# Nanobody variants against ribonuclease P protein

The target is the ribonuclease P protein component from Rhodocyclales.

Target sequence: MSRVHQAEQAAVVSYAYPRTYRLCKTDDYSSVFAFRKAIRGRYFMLHYRPNGGSSARFGAVIAKRLAKRAVQRNLLKRLGRETFRLRRDDLPGCDLILRLNASVKGASKAQLREDIVTLLQRLPR

Starting nanobody, numbered sequentially rather than by an antibody scheme: QLQLVESGGGLVQAGGSMRLSCAASRNVEDYFSGWHRQAPGKQRELVAKIFYELIYYADSVKGRFTISRDNTKNTVYLQMNSLKVEDTAVYYCAAMPLFKQREYWGQGTQVTVSS

Here is the predicted structure of the unmutated complex.
Amino acid sequence: MSRVHQAEQAAVVSYAYPRTYRLCKTDDYSSVFAFRKAIRGRYFMLHYRPNGGSSARFGAVIAKRLAKRAVQRNLLKRLGRETFRLRRDDLPGCDLILRLNASVKGASKAQLREDIVTLLQRLPR
Amino acid sequence: QLQLVESGGGLVQAGGSMRLSCAASRNVEDYFSGWHRQAPGKQRELVAKIFYELIYYADSVKGRFTISRDNTKNTVYLQMNSLKVEDTAVYYCAAMPLFKQREYWGQGTQVTVSS
């Protein structure tokens, strides 16, 4: 009956990336890295730290030495944020940093997205 | 292993500008890099730091100081505008790698703001 209503609500939730779900400050990033837990993917590493809350927070860092063009780095960051937003409700309360850790030469957008999805699915509960 | 060498300090009149440079012996994009300062009789304080595109400023310098990094020159800059006498201090470049708790420090450079 309310399939359109459900799709619209899901779409609104899928597009939301408010400040409460973003890692914005340098100290947030340093605290995650200091925890020294990470999951290695084919192209990315996912660094994580439990945050004591019920919601995950996300940030991404893409080194220029691995992705030299700004448009490429912005694409990779967008892929990370989109994948996080779509799966946010299924994630544990962790602060998450997606870091590019290998060249993406020859990688399709679908392969990169799949790598990020797999990393998020491997987070410990 | 990482070496940091500051330059650009000196004497400047209040309201003036100065740029500090920190030359690193290797790329520091994935270090938490930045500037601290220590005024006479005070504790060393963080002024600004940079990590990839993320930037922090202390409230006392926000809007007046700009930190930047040139990865091709392995150099971190601190542009200081609208300088005040209370900005007088020794300025230190520092960098901390992702997974180590060890911080690397430069030798410091004196900045003196005269009224």
């Amino acid at each position: 009956m309310s399939r359109v209503h459900q799709a619209e609500q899901a779409a609104v939730v899928s597009y939301a990336y408010p400040r409460t779900y973003r890692l914005c400050k340098t100290d947030d990033y340093s605290s995650v890295f200091a925890f020294r837990k990470a999951i290695r993917g084919r192209y990315f590493m996912l660094h994580y730290r439990p945050n004591g809350g019920s919601s995950a927070r996300f940030g991404a860092v893409i080194a220029k030495r691995l992705a030299k063009r700004a448009v490429q780095r912005n694409l990779l960051k967008r892929l990370g944020r989109e994948t996080f937003r779509l799966r946010r409700d299924d994630l544990p309360g962790c602060d998450l940093i997606l870091r590019l850790n290998a060249s993406v030469k020859g990688a399709s957008k679908a392969q990169l997205r799949e790598d990020i999805v797999t990393l998020l699915q491997r987070l410990p509960r | 292993q990482l070496q940091l060498v500051e330059s650009g300090g000196g004497l400047v009149q209040a309201g003036g500008s100065m740029r500090l440079s920190c030359a690193a012996s290797r790329n520091v994009e994935d270090y938490f890099s930045g500037w601290h300062r220590q005024a006479p009789g005070k504790q060393r304080e963080l002024v600004a730091k940079i990590f990839y595109e993320l930037i922090y400023y202390a409230d006392s310098v926000k809007g007046r100081f700009t930190i930047s990094r040139d990865n091709t020159k392995n150099t971190v800059y601190l542009q200081m505008n609208s300088l005040k006498v209370e900005d007088t201090a020794v300025y230190y470049c520092a960098a901390m790698p992702l997974f180590k708790q060890r911080e690397y420090w430069g030798q410091g450079t004196q900045v003196t703001v005269s009224s």

All structures and binding effects here are computed predictions, not measurements.

## 1. F99→D

Suppose someone swaps in F99→D in the binder's CDR3. Would that be an upgrade for binding?

No, the prediction is more of a wash. F99 rests against target F33 and H47 and makes a backbone hydrogen bond to target R36. Aspartate keeps the bond, which needs no particular side chain, but gives up the packing. The contacts do not explain why that costs so little. The starting design stays.

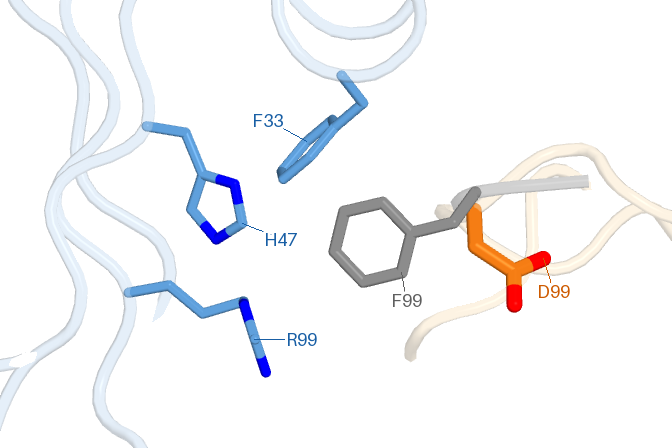
F99→D near target F33, H47 and R99, with the old side chain gray, the new one orange and target residues blue. Only one of the repeated predictions is pictured each time, with dashes for its possible hydrogen bonds; a bond that most other predictions lack is treated as absent in the text.

## 2. E29→A

Does E29→A in CDR1 raise predicted binding?

It doesn't; it lowers it. E29 lies against target loop residues A63 and K64 and hydrogen-bonds to the latter's backbone. Alanine, short and nonpolar, makes no lasting contact. Binder Y52 also loses target I62, and binder L98 loses target R99, so the glutamate may help seat more than its own loop. E29 stays.

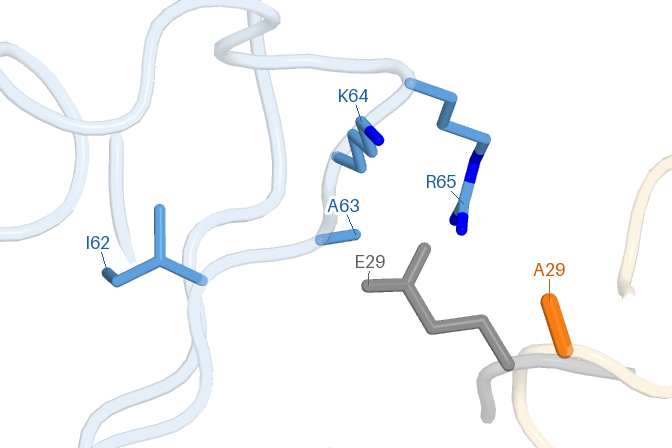
E29→A beside target I62, A63, K64 and R65.

## 3. F32→I

If we swap in F32→I in CDR1, does the binder hold onto the target any differently?

Yes, it is predicted to lose much of its hold. F32 spans Y29, S30 and F33 on a target helix, while isoleucine reaches only S30. Contact with target R99 also passes from binder L98 to F99. A flat ring probably covers this helix in a way a smaller, branched chain cannot, and F32 stays.

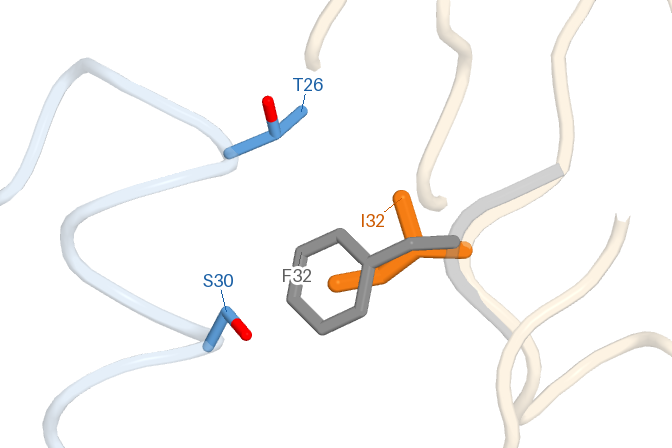
F32→I near target T26 and S30, with the old binder laid onto the new pose.

## 4. Y52→W

Is Y52→W in CDR2 likely to be harmful to binding?

Yes, it is predicted to be very harmful. Tryptophan meets the same target residues as tyrosine: V61, I62 and A63. Elsewhere, binder E29 loses target A63 and binder F99 gains target R99. These small shifts do not explain so large a drop, though the bulkier ring may fit poorly. Y52 is retained.

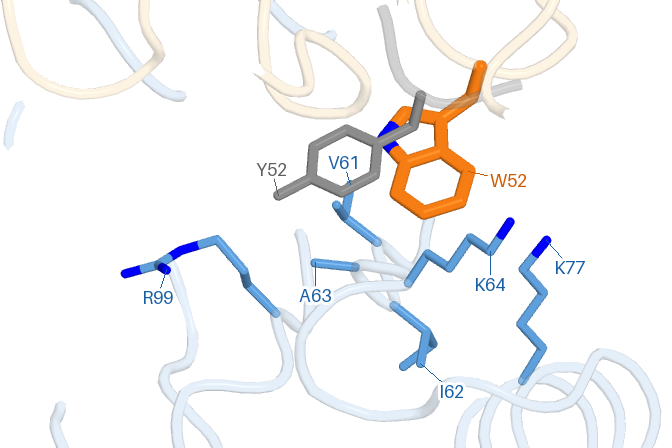
Y52→W with target V61, I62, A63, K64, K77 and R99.

## 5. F51→E

Suppose CDR2 takes the substitution F51→E. Would that be an upgrade?

No, it is a large predicted downgrade. F51 sits against the rings of target Y29 and F33. The variant cannot be placed on the target with confidence, so its contacts are unknown. Burying a charge against this aromatic patch is probably costly, and F51 stays.

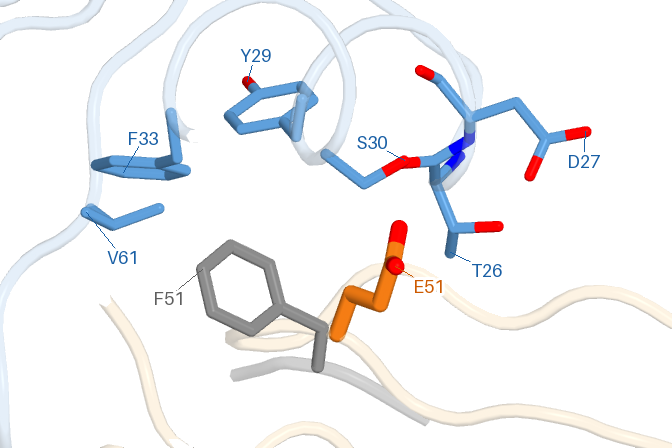
F51→E laid onto the earlier design's pose, near target T26, D27, Y29, S30, F33 and V61.

## 6. L98→M

Does L98→M in CDR3 raise predicted binding?

It does. Methionine touches target F33 and R99 just as leucine does, and binder F99 gains contact with target R99. That extra contact also appears in variants 3 and 4, so it is no guarantee of improvement. The flexible, unbranched methionine may simply fit better against the ring and the arginine's long side chain. This becomes the best design so far.

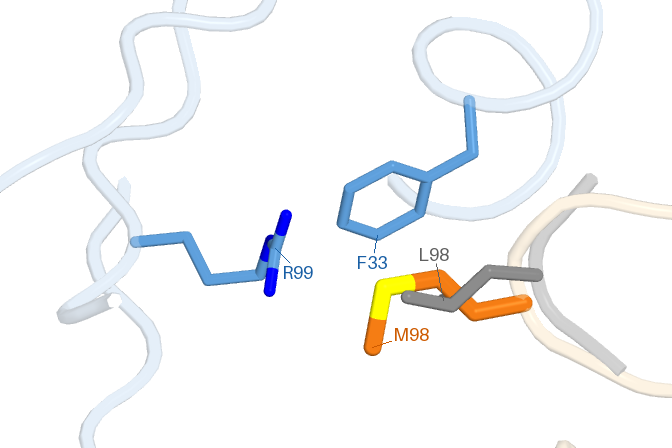
L98→M beside target F33 and R99.

## 7. E53→D

If we swap in E53→D in CDR2, does the binder hold on any differently?

Not really; the predicted hold is about the same. Both acids form a salt bridge with target K77, suggesting that the pairing tolerates a side chain one carbon shorter. Binder F99 loses contact with target R99 at no evident cost. E53 is kept.

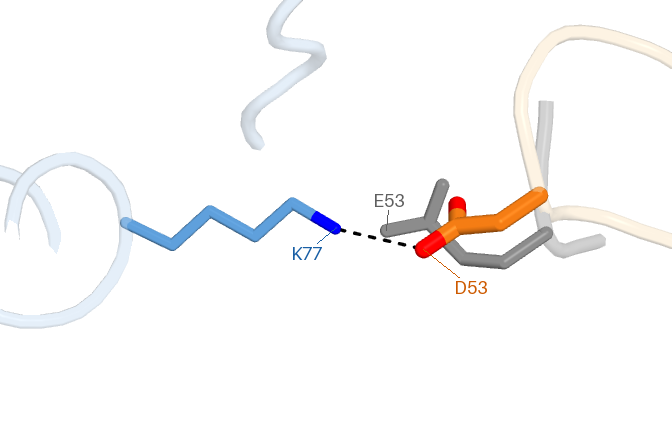
E53→D opposite target K77.

## 8. Y56→D

Is Y56→D in CDR2 likely to harm binding?

No, it is predicted to be beneficial. Tyrosine only grazes target T26. Aspartate settles against target K25 and T26 and hydrogen-bonds to both the backbone and side chain of T26, which binder K49 now touches too. A short carboxylate plausibly suits the start of this helix, where backbone NH groups tend to lack partners. D56 joins M98 in the best design so far.

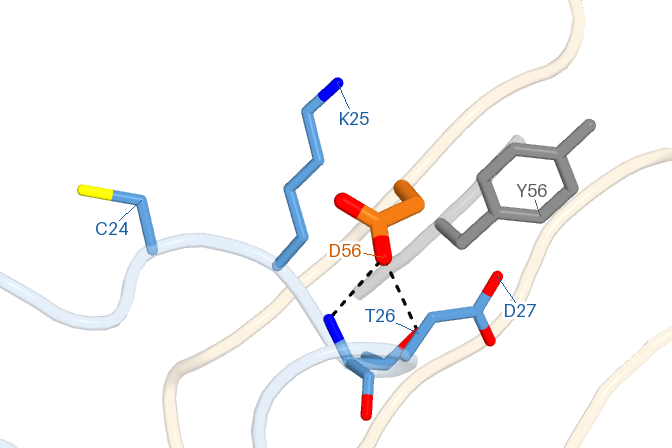
Y56→D beside target C24, K25, T26 and D27.

## 9. F32→W

Suppose someone swaps in F32→W. Would that be an upgrade for binding?

No, it is a predicted downgrade. In the best design so far, F32 touches target T26, Y29, S30 and F33; tryptophan keeps all but F33. Binder F51 also loses target Y29 and V61, and binder K49 loses target T26. New contacts form with target I62, R73 and R36, including a salt bridge from binder E53 to R73, but apparently do not compensate. The larger ring may displace its neighbors, and F32 stays.

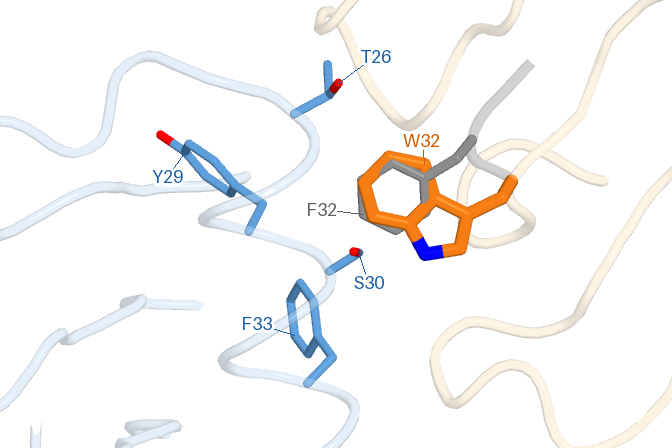
F32→W with target T26, Y29, S30 and F33.

## 10. K49→N

Does K49→N in CDR2 raise binding?

It doesn't; predicted binding is flat. Lysine leans on target T26 and forms a salt bridge with target D27. Asparagine replaces both contacts with a hydrogen bond to T26. The trade may be roughly even, since surface salt bridges often contribute little. K49 is retained.

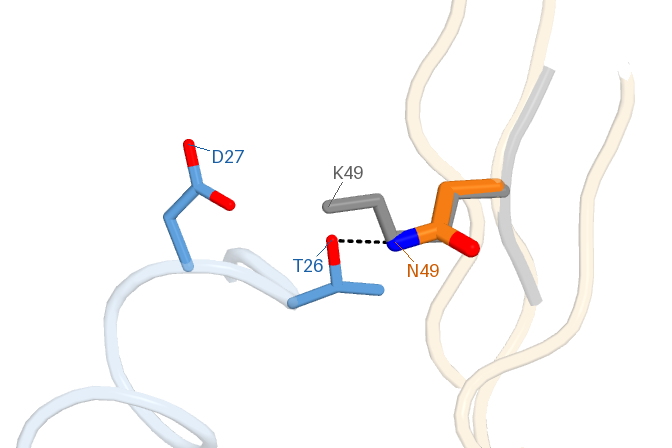
K49→N near target T26 and D27.

## 11. F99→D

If we swap in F99→D with M98 and D56 now present, does the binder hold on any differently?

Yes, it is predicted to lose hold. Here F99 rests against target F33, H47 and R99 and makes its backbone hydrogen bond to target R36. Aspartate merely brushes R36. In variant 1 the bond survives and there is no contact with target R99 to lose, which may explain why the same substitution is tolerated there. F99 stays.

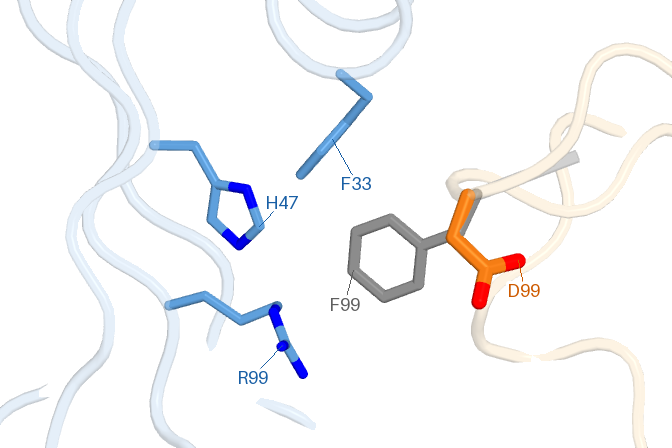
F99→D with target F33, H47 and R99.

## 12. D56→S

Is D56→S likely to be harmful to binding?

Yes, harm is predicted. Serine keeps a hydrogen bond to target T26 but loses the bond to its backbone and the packing against target K25 and T26. Binder K49, F51 and L54 lose target T26, V61 and C24, respectively, although binder Y52 gains target I62. A lone hydroxyl seems to anchor CDR2 less well than the carboxylate, and D56 stays.

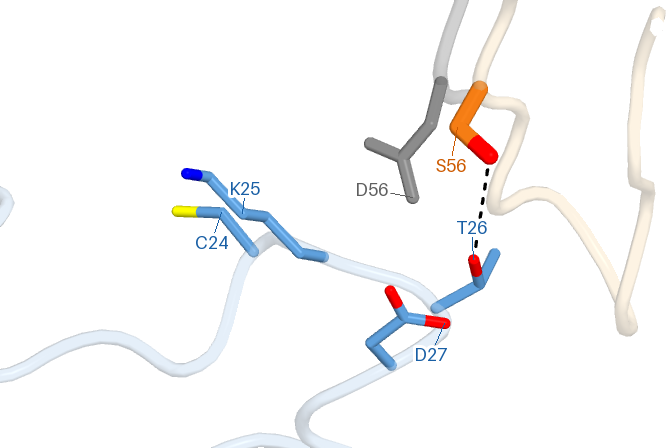
D56→S beside target C24, K25, T26 and D27.

## 13. E53→D

Suppose E53→D is made with D56 in place. Would that be an upgrade?

No, it is again a predicted wash. The salt bridge to target K77 persists. Binder Y52 gains target I62, while binder D30 loses its bridge to target R65 and binder L54 loses target C24. Either acid appears adequate, and E53 remains.

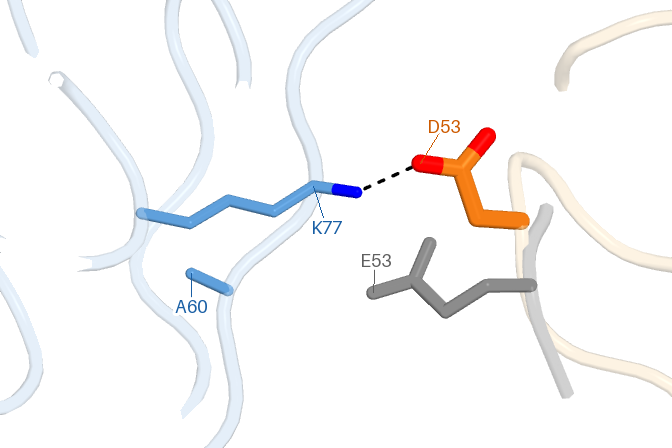
E53→D near target A60 and K77.

## 14. L54→I

Does L54→I in CDR2 raise predicted binding?

It does. Leucine touches target C24, T26 and Y29; isoleucine keeps the last two and trades C24 for K25. The side chains are equal in size and similarly hydrophobic, so shape is the likely cause: branching nearer the backbone may fit the stretch that binder D56 also contacts. I54 joins M98 and D56 in the best design so far.

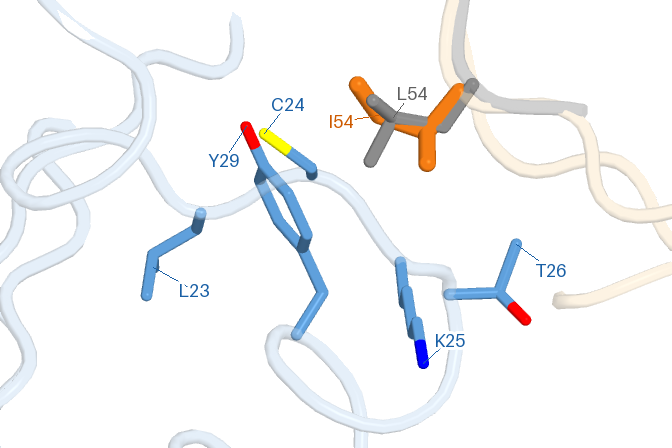
L54→I with target L23, C24, K25, T26 and Y29.

## 15. Q101→L

If we swap in Q101→L in CDR3, does the binder hold on any differently?

Not really; the prediction is much as before. Glutamine only skims target S30 and A34, and leucine skims A34 alone. The position is probably too peripheral for a hydrophobic side chain to bury much surface. Q101 is kept.

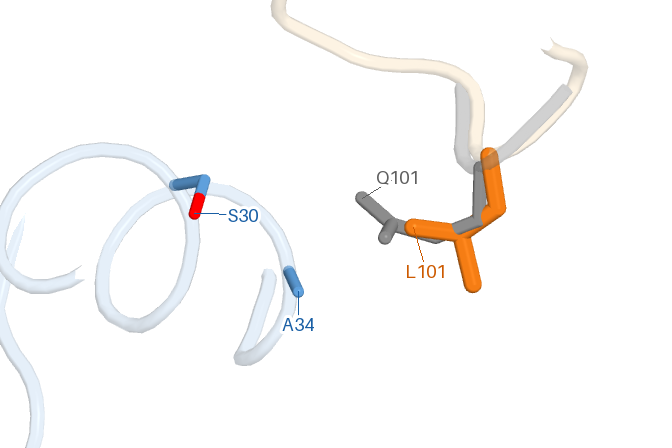
Q101→L near target S30 and A34.

## 16. D56→Q

Is D56→Q likely to harm binding?

Yes, it is predicted to be harmful. Glutamine preserves the hydrogen bonds to the backbone and side chain of target T26 but no longer nestles against target K25 and T26. Hydrogen bonding alone thus seems insufficient. Aspartate's compact shape, its charge or both may matter, and D56 stays.

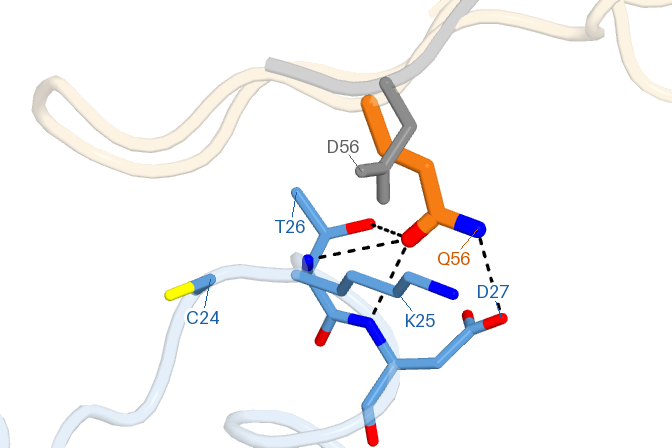
D56→Q beside target C24, K25, T26 and D27.

## 17. I54→D

Suppose someone swaps in I54→D. Would that be an upgrade?

No, the prediction is a downgrade. Aspartate still touches target Y29 and adds a hydrogen bond to it, but loses target K25 and T26. Binder F51 picks up target T26. The gains probably cannot repay the lost nonpolar packing and the cost of stripping water from a charge. I54 remains.

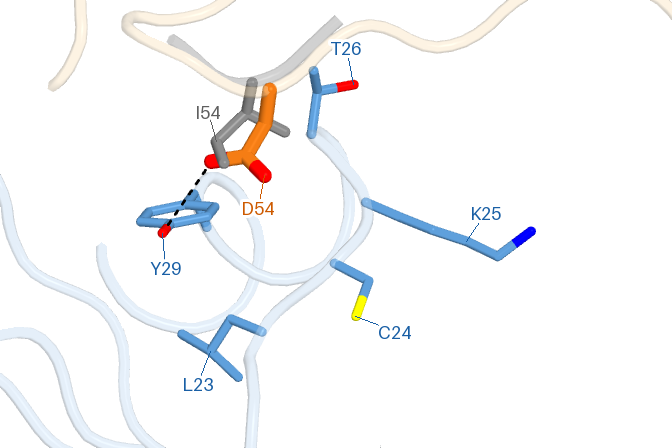
I54→D with target L23, C24, K25, T26 and Y29.

## 18. F32→L

Does F32→L raise predicted binding?

It doesn't; it lowers it sharply. Leucine keeps target T26 but loses target Y29, S30 and F33. Binder K49 also loses target T26, and binder F51 loses target V61. As with isoleucine, hydrophobicity seems no substitute for a broad ring. F32 stays.

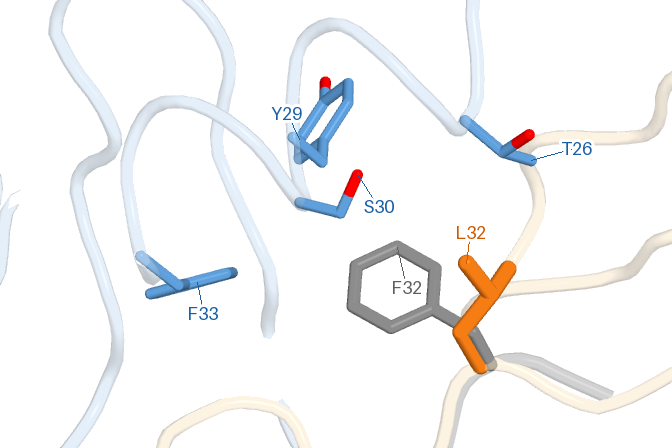
F32→L with target T26, Y29, S30 and F33.

## What this target wants from a binder

The best design overall is variant 14, carrying L54→I + Y56→D + L98→M. It is predicted to bind far better than the start, and its interface is modelled with confidence.

Final sequence: QLQLVESGGGLVQAGGSMRLSCAASRNVEDYFSGWHRQAPGKQRELVAKIFYEIIDYADSVKGRFTISRDNTKNTVYLQMNSLKVEDTAVYYCAAMPMFKQREYWGQGTQVTVSS

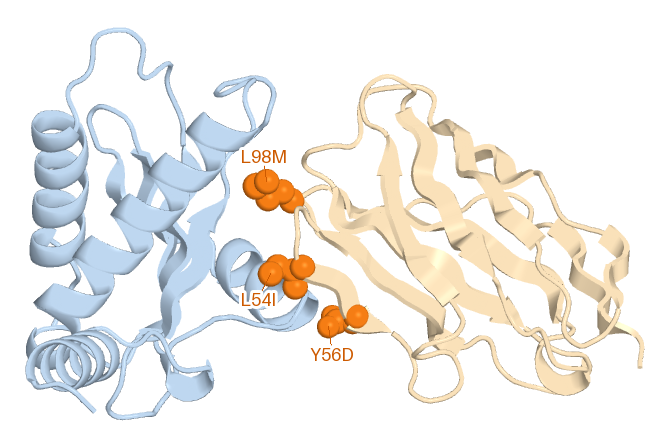
The final complex, with the target pale blue, the binder pale orange and the side chains that differ from the start as orange spheres.

The predictions favor an aromatic core around target Y29 and F33, supplied by binder F32 and F51 and flanked by flexible M98 and aromatic F99. At target K25 and T26, they favor branched, nonpolar I54 and short, acidic D56 on the binder. Along target V61 to K64, they favor keeping binder Y52 and the long, hydrogen-bonding E29.

Other binder positions look more forgiving: either acid at 53 pairs with target K77, and asparagine at 49 or leucine at 101 changes little.

On the binder, the predictions argue most strongly against aliphatic side chains at 32, glutamate at 51 and tryptophan at 52. They also disfavor tryptophan at 32, alanine at 29, serine or glutamine in place of D56, aspartate at 54 and, once M98 and D56 are present, aspartate at 99.